Client: The target is a bacterial type II toxin-antitoxin system mRNA interferase toxin of the RelE/StbE family: MARYTLDIKPSARKELERLSDKLLANLVSRIDGLVVSPRPSACKKLRGYKDLWRIRFGDHRIVYIIDDDHKTVSVTRIAHRRDVYEQ

The starting binder is this nanobody, numbered sequentially along its chain: EVQLLESGGGEVQPGGSLRLSCAASGFTVSDYIMSWYRQAPGKQREWVSTIFRSGLTFYAESVKGRFTISRDNAKNTLYLQMSSLRAEDTAVYYCAKAKGRDGDYLRDSEYDYWGQGTLVTVKP

Modelled complex:
Amino acid sequence: MARYTLDIKPSARKELERLSDKLLANLVSRIDGLVVSPRPSACKKLRGYKDLWRIRFGDHRIVYIIDDDHKTVSVTRIAHRRDVYEQ
Amino acid sequence: EVQLLESGGGEVQPGGSLRLSCAASGFTVSDYIMSWYRQAPGKQREWVSTIFRSGLTFYAESVKGRFTISRDNAKNTLYLQMSSLRAEDTAVYYCAKAKGRDGDYLRDSEYDYWGQGTLVTVKP
Repeated sequence: MARYTLDIKPSARKELERLSDKLLANLVSRIDGLVVSPRPSACKKLRGYKDLWRIRFGDHRIVYIIDDDHKTVSVTRIAHRRDVYEQ
Repeated sequence: EVQLLESGGGEVQPGGSLRLSCAASGFTVSDYIMSWYRQAPGKQREWVSTIFRSGLTFYAESVKGRFTISRDNAKNTLYLQMSSLRAEDTAVYYCAKAKGRDGDYLRDSEYDYWGQGTLVTVKP
């Protein structure tokens, strides 16, 4: 089974660590799955960006970059819709 | 057959360090969510730390900054490096293998195999 390498940017790591235990468990499970399947059925390529993708869970978005040549998934943001517009 | 064998427990002074090991057989450690739990006398077993397939790690608030979960995939072994130990860390420590490759890692029911435990005693 070919696996991608996971890179979680510091800002995304901080966003994860602020979440409640239940929500964290669900989001981490989806992030962890990206190393096996970087384009799960729930993913969406973001228009206007090269290789930028997102998966949705409730009011949260996991935003990530896929590099197929180096087999790397880089998680750049864990965004809550309400929290994002305040920044 | 899946087996988990903890070792490395012992008696230590406050502020001391220990490294616990959990030798696994019958499965590949890096393919599953793996956790450490602990149980102090007369208390319920509590979650300590988890490492995911990807290598992501998480810790209970009570041990954050003092404990480090890791694994050695070549030896198929899970570790818990404990430092700055306190009397309240005294417990039997268990490693646990999750049933599936995902799930709610904080729930005991998500784990199908547990080691026998190794006792850590931090002197008062």

Consultant: Every structure and binding verdict here is computed rather than measured.

Client: The first candidate has R53H in the binder's CDR2. Would you keep it or drop it?

Consultant: Drop it; predicted binding suffers. R53 rests against target D32, forming a salt bridge and a backbone hydrogen bond. With histidine, no reliable binding pose emerges. Being shorter and mostly uncharged, it probably cannot replace that charge pairing.

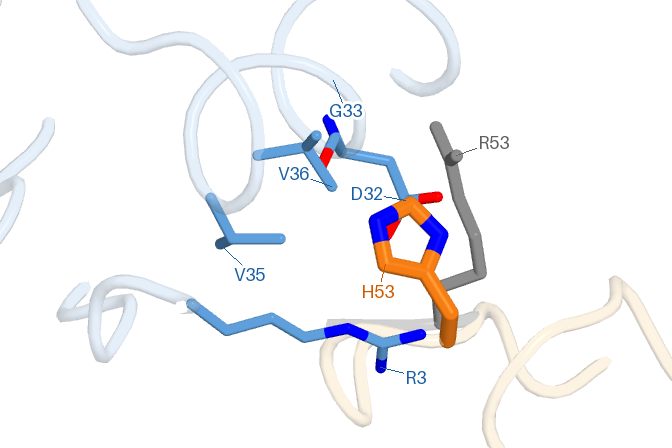
R53H overlaid on the earlier pose, with the old side chain gray, the new one orange, and target residues including D32 and V35 blue. Here and below, any dashes link polar atoms that lie close in one sampled model; a bond that most other predictions lack is treated as absent in the text.

Client: Should Y105F, in CDR3, be avoided?

Consultant: No, it boosts predicted binding and becomes the running best. Both rings lie against target A25, so the contacts don't show why. Perhaps a ring without a hydroxyl better suits alanine's nonpolar surface.

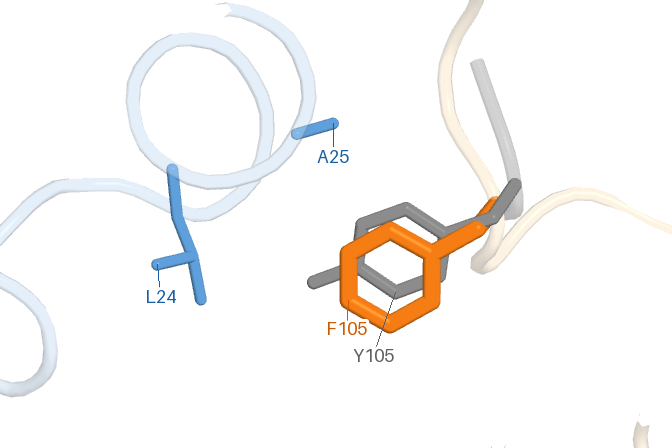
Y105F beside target L24 and A25.

Client: Is D104V, next door, bad news for binding?

Consultant: Yes, it's predicted to be very bad news. D104 only grazes target A25, yet the valine variant cannot be placed with confidence. So slight a contact doesn't explain the loss; aspartate may support the loop's shape or suit an exposed position.

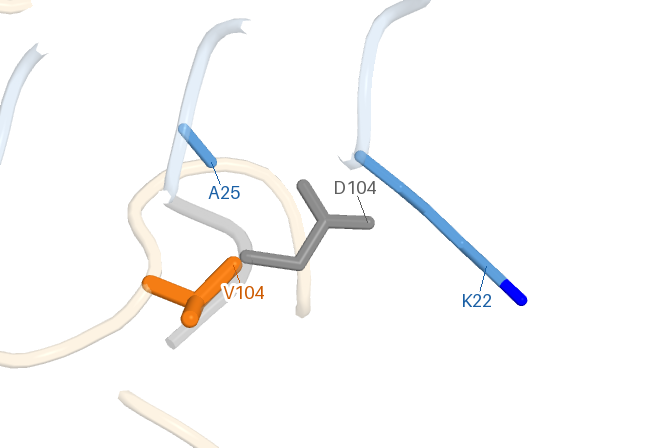
D104V overlaid on the earlier pose, with target K22 and A25.

Client: How does F52Y, in CDR2, fare against the running best?

Consultant: It's predicted to fare worse. Tyrosine still meets target V28 and D32, but binder T57 loses its backbone hydrogen bond to target R13, and binder F105 comes away from target A25. Accommodating the hydroxyl may shift the binder.

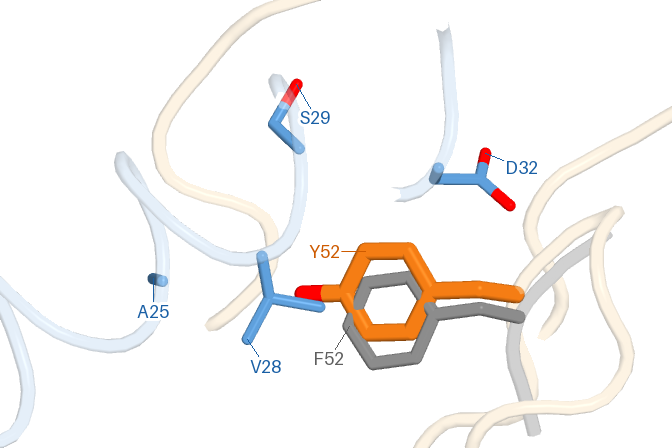
F52Y with target A25, V28, S29 and D32.

Client: Could T57S, also in CDR2, weaken the interaction?

Consultant: Unlikely; predicted binding stays similar, and T57 remains. Both residues make a backbone hydrogen bond to target R13, which apparently doesn't need threonine's methyl group.

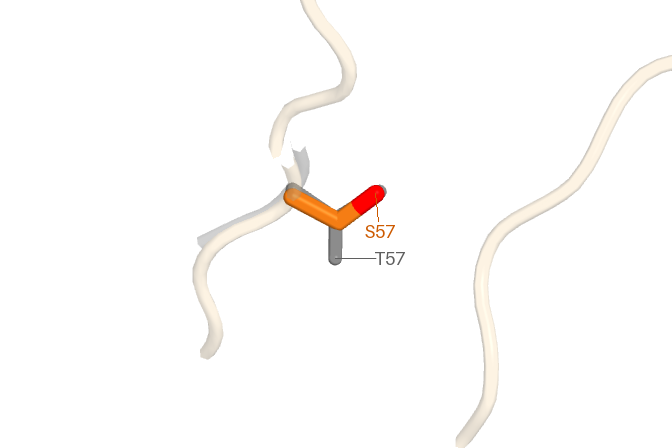
T57S, with no target residue near enough to draw.

Client: True or false: F52I strengthens binding.

Consultant: False; modelled binding gets far weaker. Phenylalanine lies against target V28 and D32, whereas isoleucine leaves the pose uncertain. A smaller, branched side chain probably cannot cover that surface as the flat ring does.

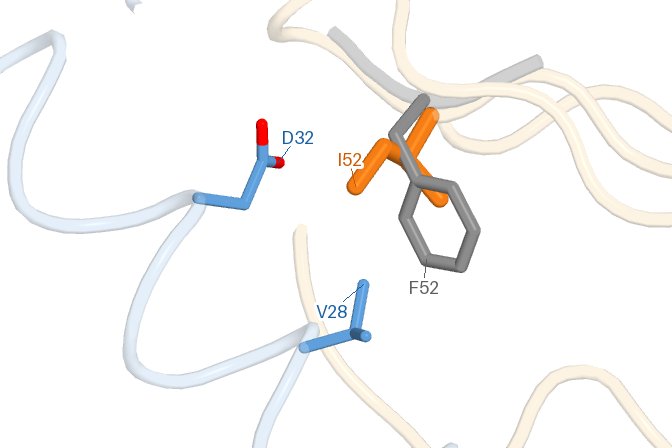
F52I with target V28 and D32.

Client: Would you keep or drop S30R, in CDR1?

Consultant: Either way; predicted binding hardly shifts, so S30 stays. Its backbone hydrogen bond to target R3 gives way to two positive charges close together. That looks unfavorable, and the contacts don't explain why it is tolerated.

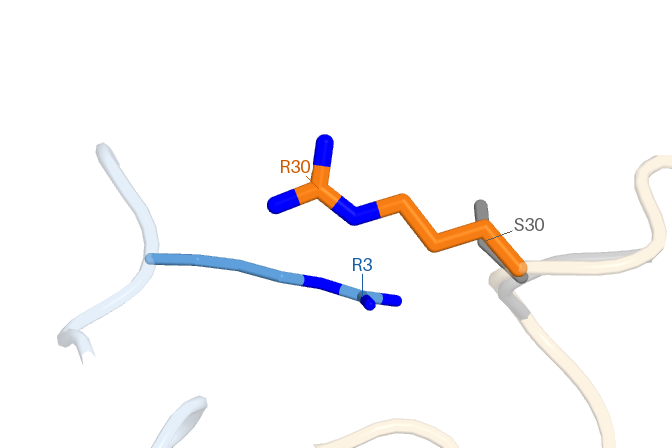
S30R beside target R3.

Client: Should T57V be avoided?

Consultant: Not necessarily; it's predicted to be neutral, and isn't carried forward. Valine replaces the hydroxyl with a methyl group and preserves the backbone hydrogen bond to target R13. Together with serine, it suggests that the main chain matters most here.

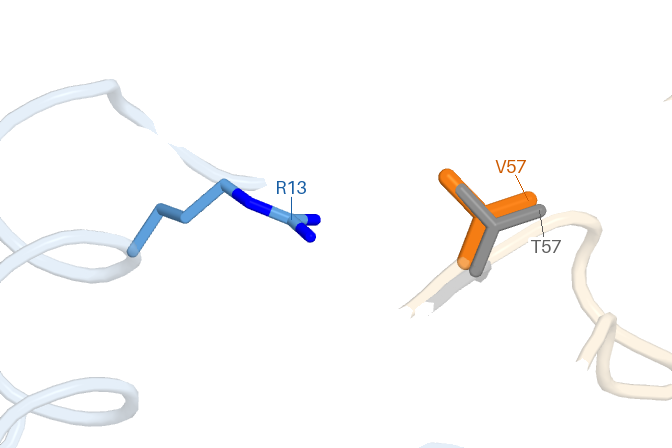
T57V beside target R13.

Client: Is L56E, in CDR2, bad news?

Consultant: Yes, predicted binding falls sharply. L56 nestles against target I8 and V28, and the glutamate variant has no dependable pose. Burying a charge among those hydrophobic side chains would mean shedding water without gaining a partner, which likely explains the loss.

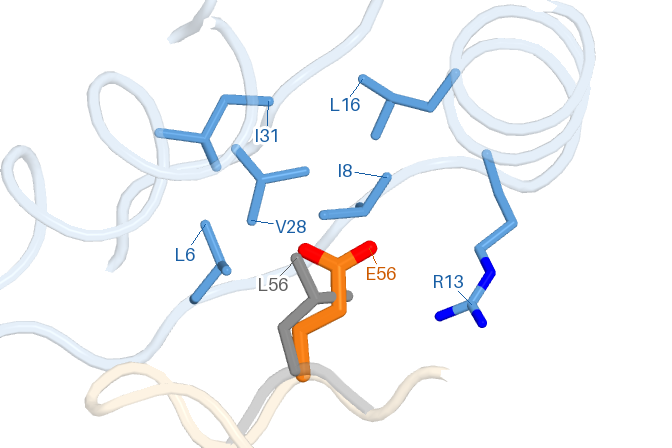
L56E overlaid on the earlier pose, with target residues including L6, I8 and V28.

Client: How does R53Y fare compared with the running best?

Consultant: It fares worse in the prediction. Tyrosine hydrogen-bonds to the backbone of target D32 and lies across D32, V35 and V36, but arginine's salt bridge is gone. As with histidine, losing the positive charge seems costly, even with broader packing.

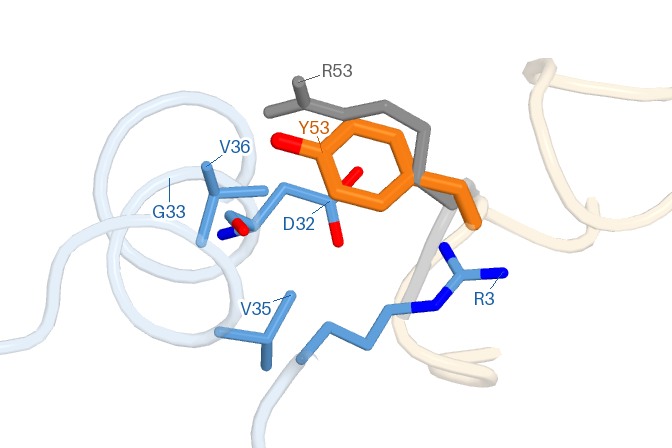
R53Y with target residues including D32, V35 and V36.

Client: Could L106F, in CDR3, weaken the interaction?

Consultant: Unlikely; it's expected to strengthen it, and joins Y105F in the running best. Both residues press against target D21. The larger ring may cover that part of the helix more fully, though the partner is unchanged.

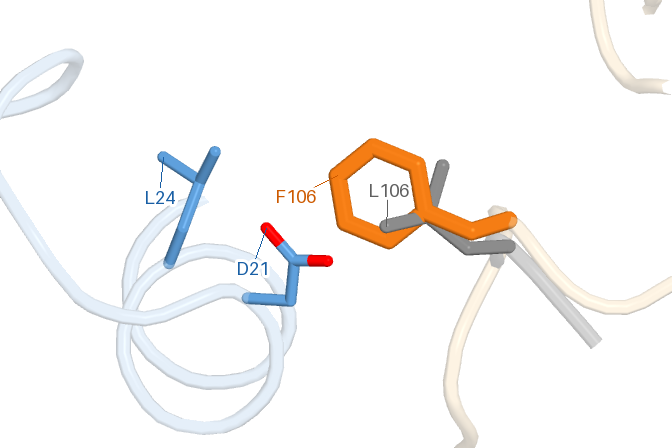
L106F beside target D21 and L24.

Client: True or false: S30E strengthens binding.

Consultant: False; computed binding is essentially unchanged, so serine stays. Glutamate retains the backbone hydrogen bond to target R3 and adds a salt bridge with it. Neither charge makes much difference at this position, perhaps because surrounding water screens it.

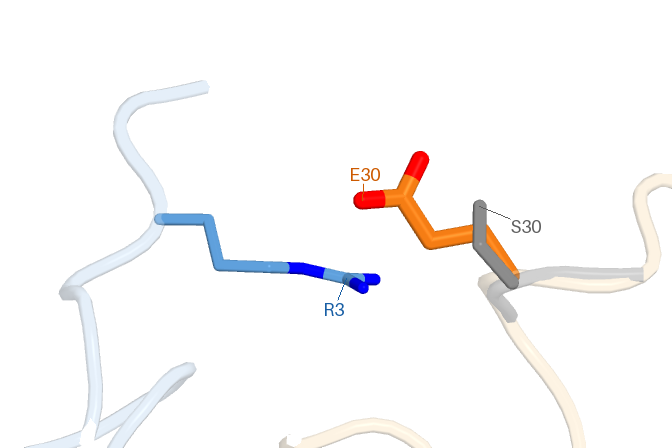
S30E beside target R3.

Client: Would you keep or drop the candidate with G103I, in CDR3?

Consultant: Keep it; predicted binding improves, making it the running best. Glycine only brushes target A25, and isoleucine only brushes A25 and S29. However, binder F105 now reaches target L24, so the mutation may act indirectly by adjusting the loop.

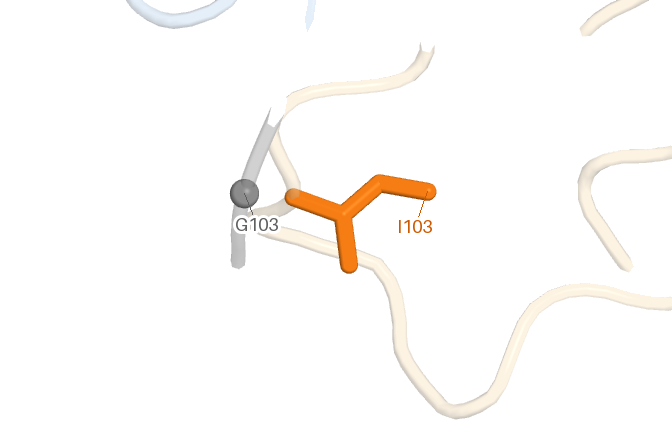
G103I, with no target residue near enough to draw.

Client: Should R101S, in the same loop, be avoided?

Consultant: No, it boosts modelled binding and is carried forward. Both residues make a backbone hydrogen bond to target S29, so that contact doesn't explain the gain. In the starting design R101 sits near target R3, and removing its positive charge might help, but that is tentative.

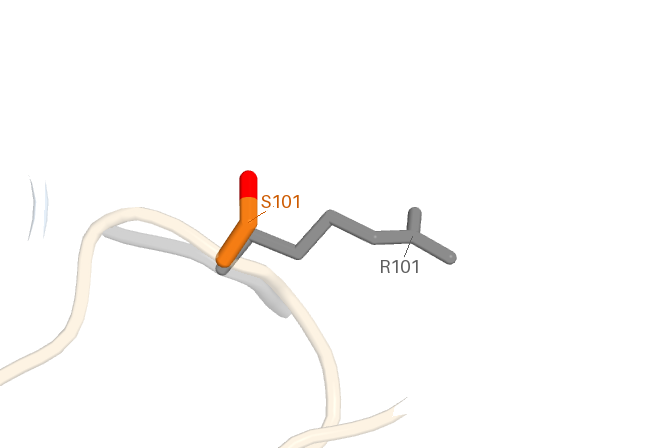
R101S, with no target residue near enough to draw.

Client: Is F106R bad news for binding?

Consultant: No, the prediction is neither good nor bad, and F106 stays. Phenylalanine contacts target D21 and L24. Arginine gives up L24 but still lies against D21, adding a salt bridge and a hydrogen bond to its backbone. The polar gains plausibly offset the lost packing.

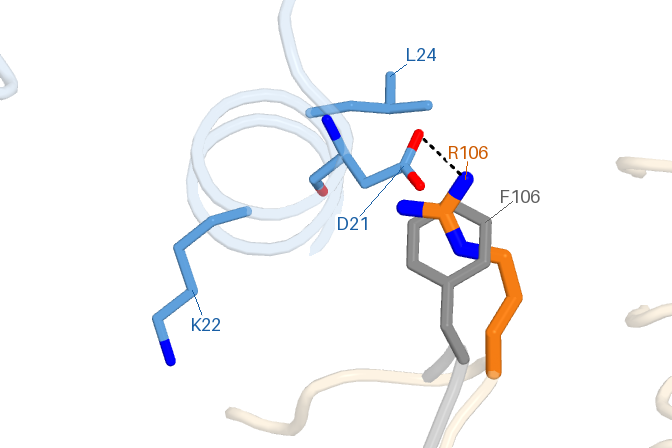
F106R with target D21, K22 and L24.

Client: How does F106L, restoring the original residue, fare against the running best?

Consultant: It's predicted to fare worse. Leucine holds on to target D21 but loses L24, without arginine's polar bonds to compensate. This position seems to benefit from something beyond simple packing against D21.

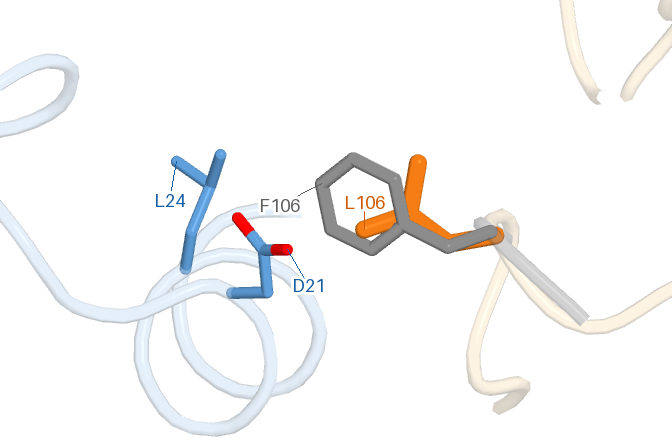
F106L beside target D21 and L24.

Client: Could I103L weaken the interaction?

Consultant: Yes, it's predicted to weaken it greatly. Where isoleucine skims target A25 and S29, leucine makes a backbone hydrogen bond to S29. Binder F58, D102 and F105 also gain contact with target E17, S29 and K22, respectively. But F105 leaves target L24 and A25, and binder S54 stops packing against target D32. Moving one side-chain branch appears to rearrange the interface, trading useful contacts for poorer ones.

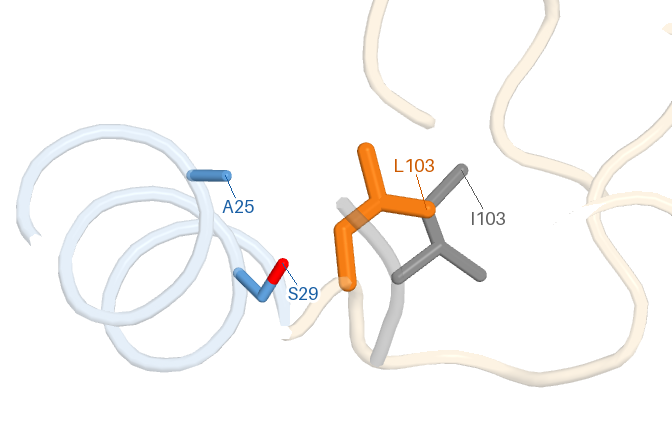
I103L with target A25 and S29.

Client: True or false: F52Y strengthens binding in the current running best.

Consultant: False; predicted binding gets far weaker. Tyrosine again preserves the contacts with target V28 and D32, but binder F105 and F106 both lose target L24. In both backgrounds, the added hydroxyl seems to disturb packing elsewhere.

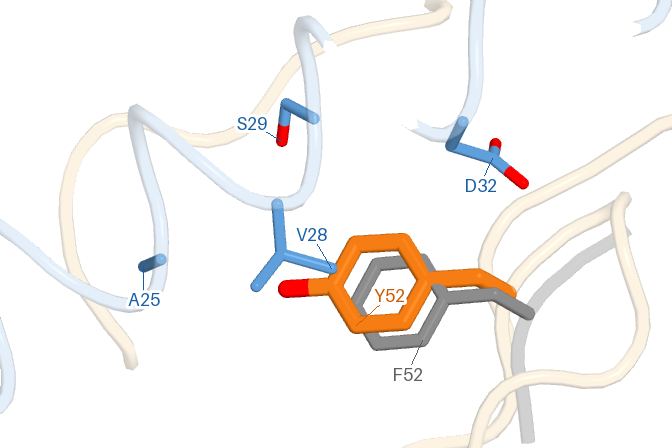
F52Y with target A25, V28, S29 and D32.

Client: Which design is best overall?

Consultant: The one with R101S/G103I/Y105F/L106F, all in CDR3. It is predicted to bind far better than the start, with a confidently modelled interface. Its sequence is: EVQLLESGGGEVQPGGSLRLSCAASGFTVSDYIMSWYRQAPGKQREWVSTIFRSGLTFYAESVKGRFTISRDNAKNTLYLQMSSLRAEDTAVYYCAKAKGSDIDFFRDSEYDYWGQGTLVTVKP

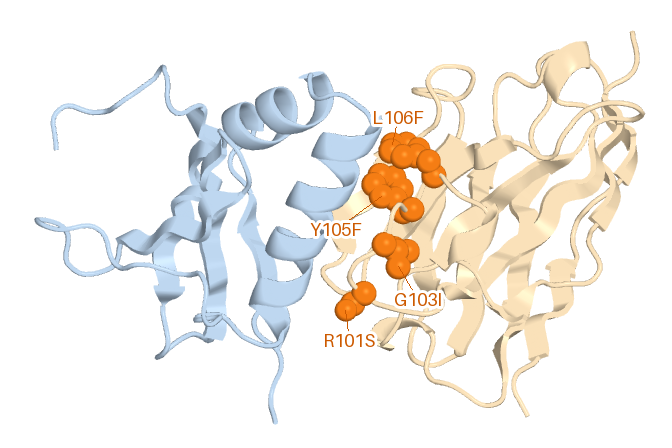
The whole final complex, with the target pale blue, the binder pale orange and the R101S/G103I/Y105F/L106F side chains as orange spheres.

Client: What does this target want from a binder?

Consultant: The predictions favor a CDR2 that pairs hydrophobic packing with polar bonds to target D32. That means phenylalanine at binder position 52 against target V28 and D32, arginine at 53 for the salt bridge, and nonpolar leucine at 56 by target L6 and I8. Binder S54 also hydrogen-bonds to D32, binder F58 covers target R13, L24 and V28, and binder D31 and D102 form salt bridges with target R3 and R30, though no mutation tests those four positions.

In CDR3, they favor phenylalanines at 105 and 106 over the helical surface of target D21, L24 and A25, with arginine a comparable choice at 106. Serine is preferred at 101 and isoleucine at 103, despite little direct packing. Binder positions 30 and 57 tolerate the substitutions tried without benefiting.

For predicted binding, avoid tyrosine or isoleucine at 52, histidine or tyrosine at 53, glutamate at 56, valine at 104, and leucine at 103 or 106.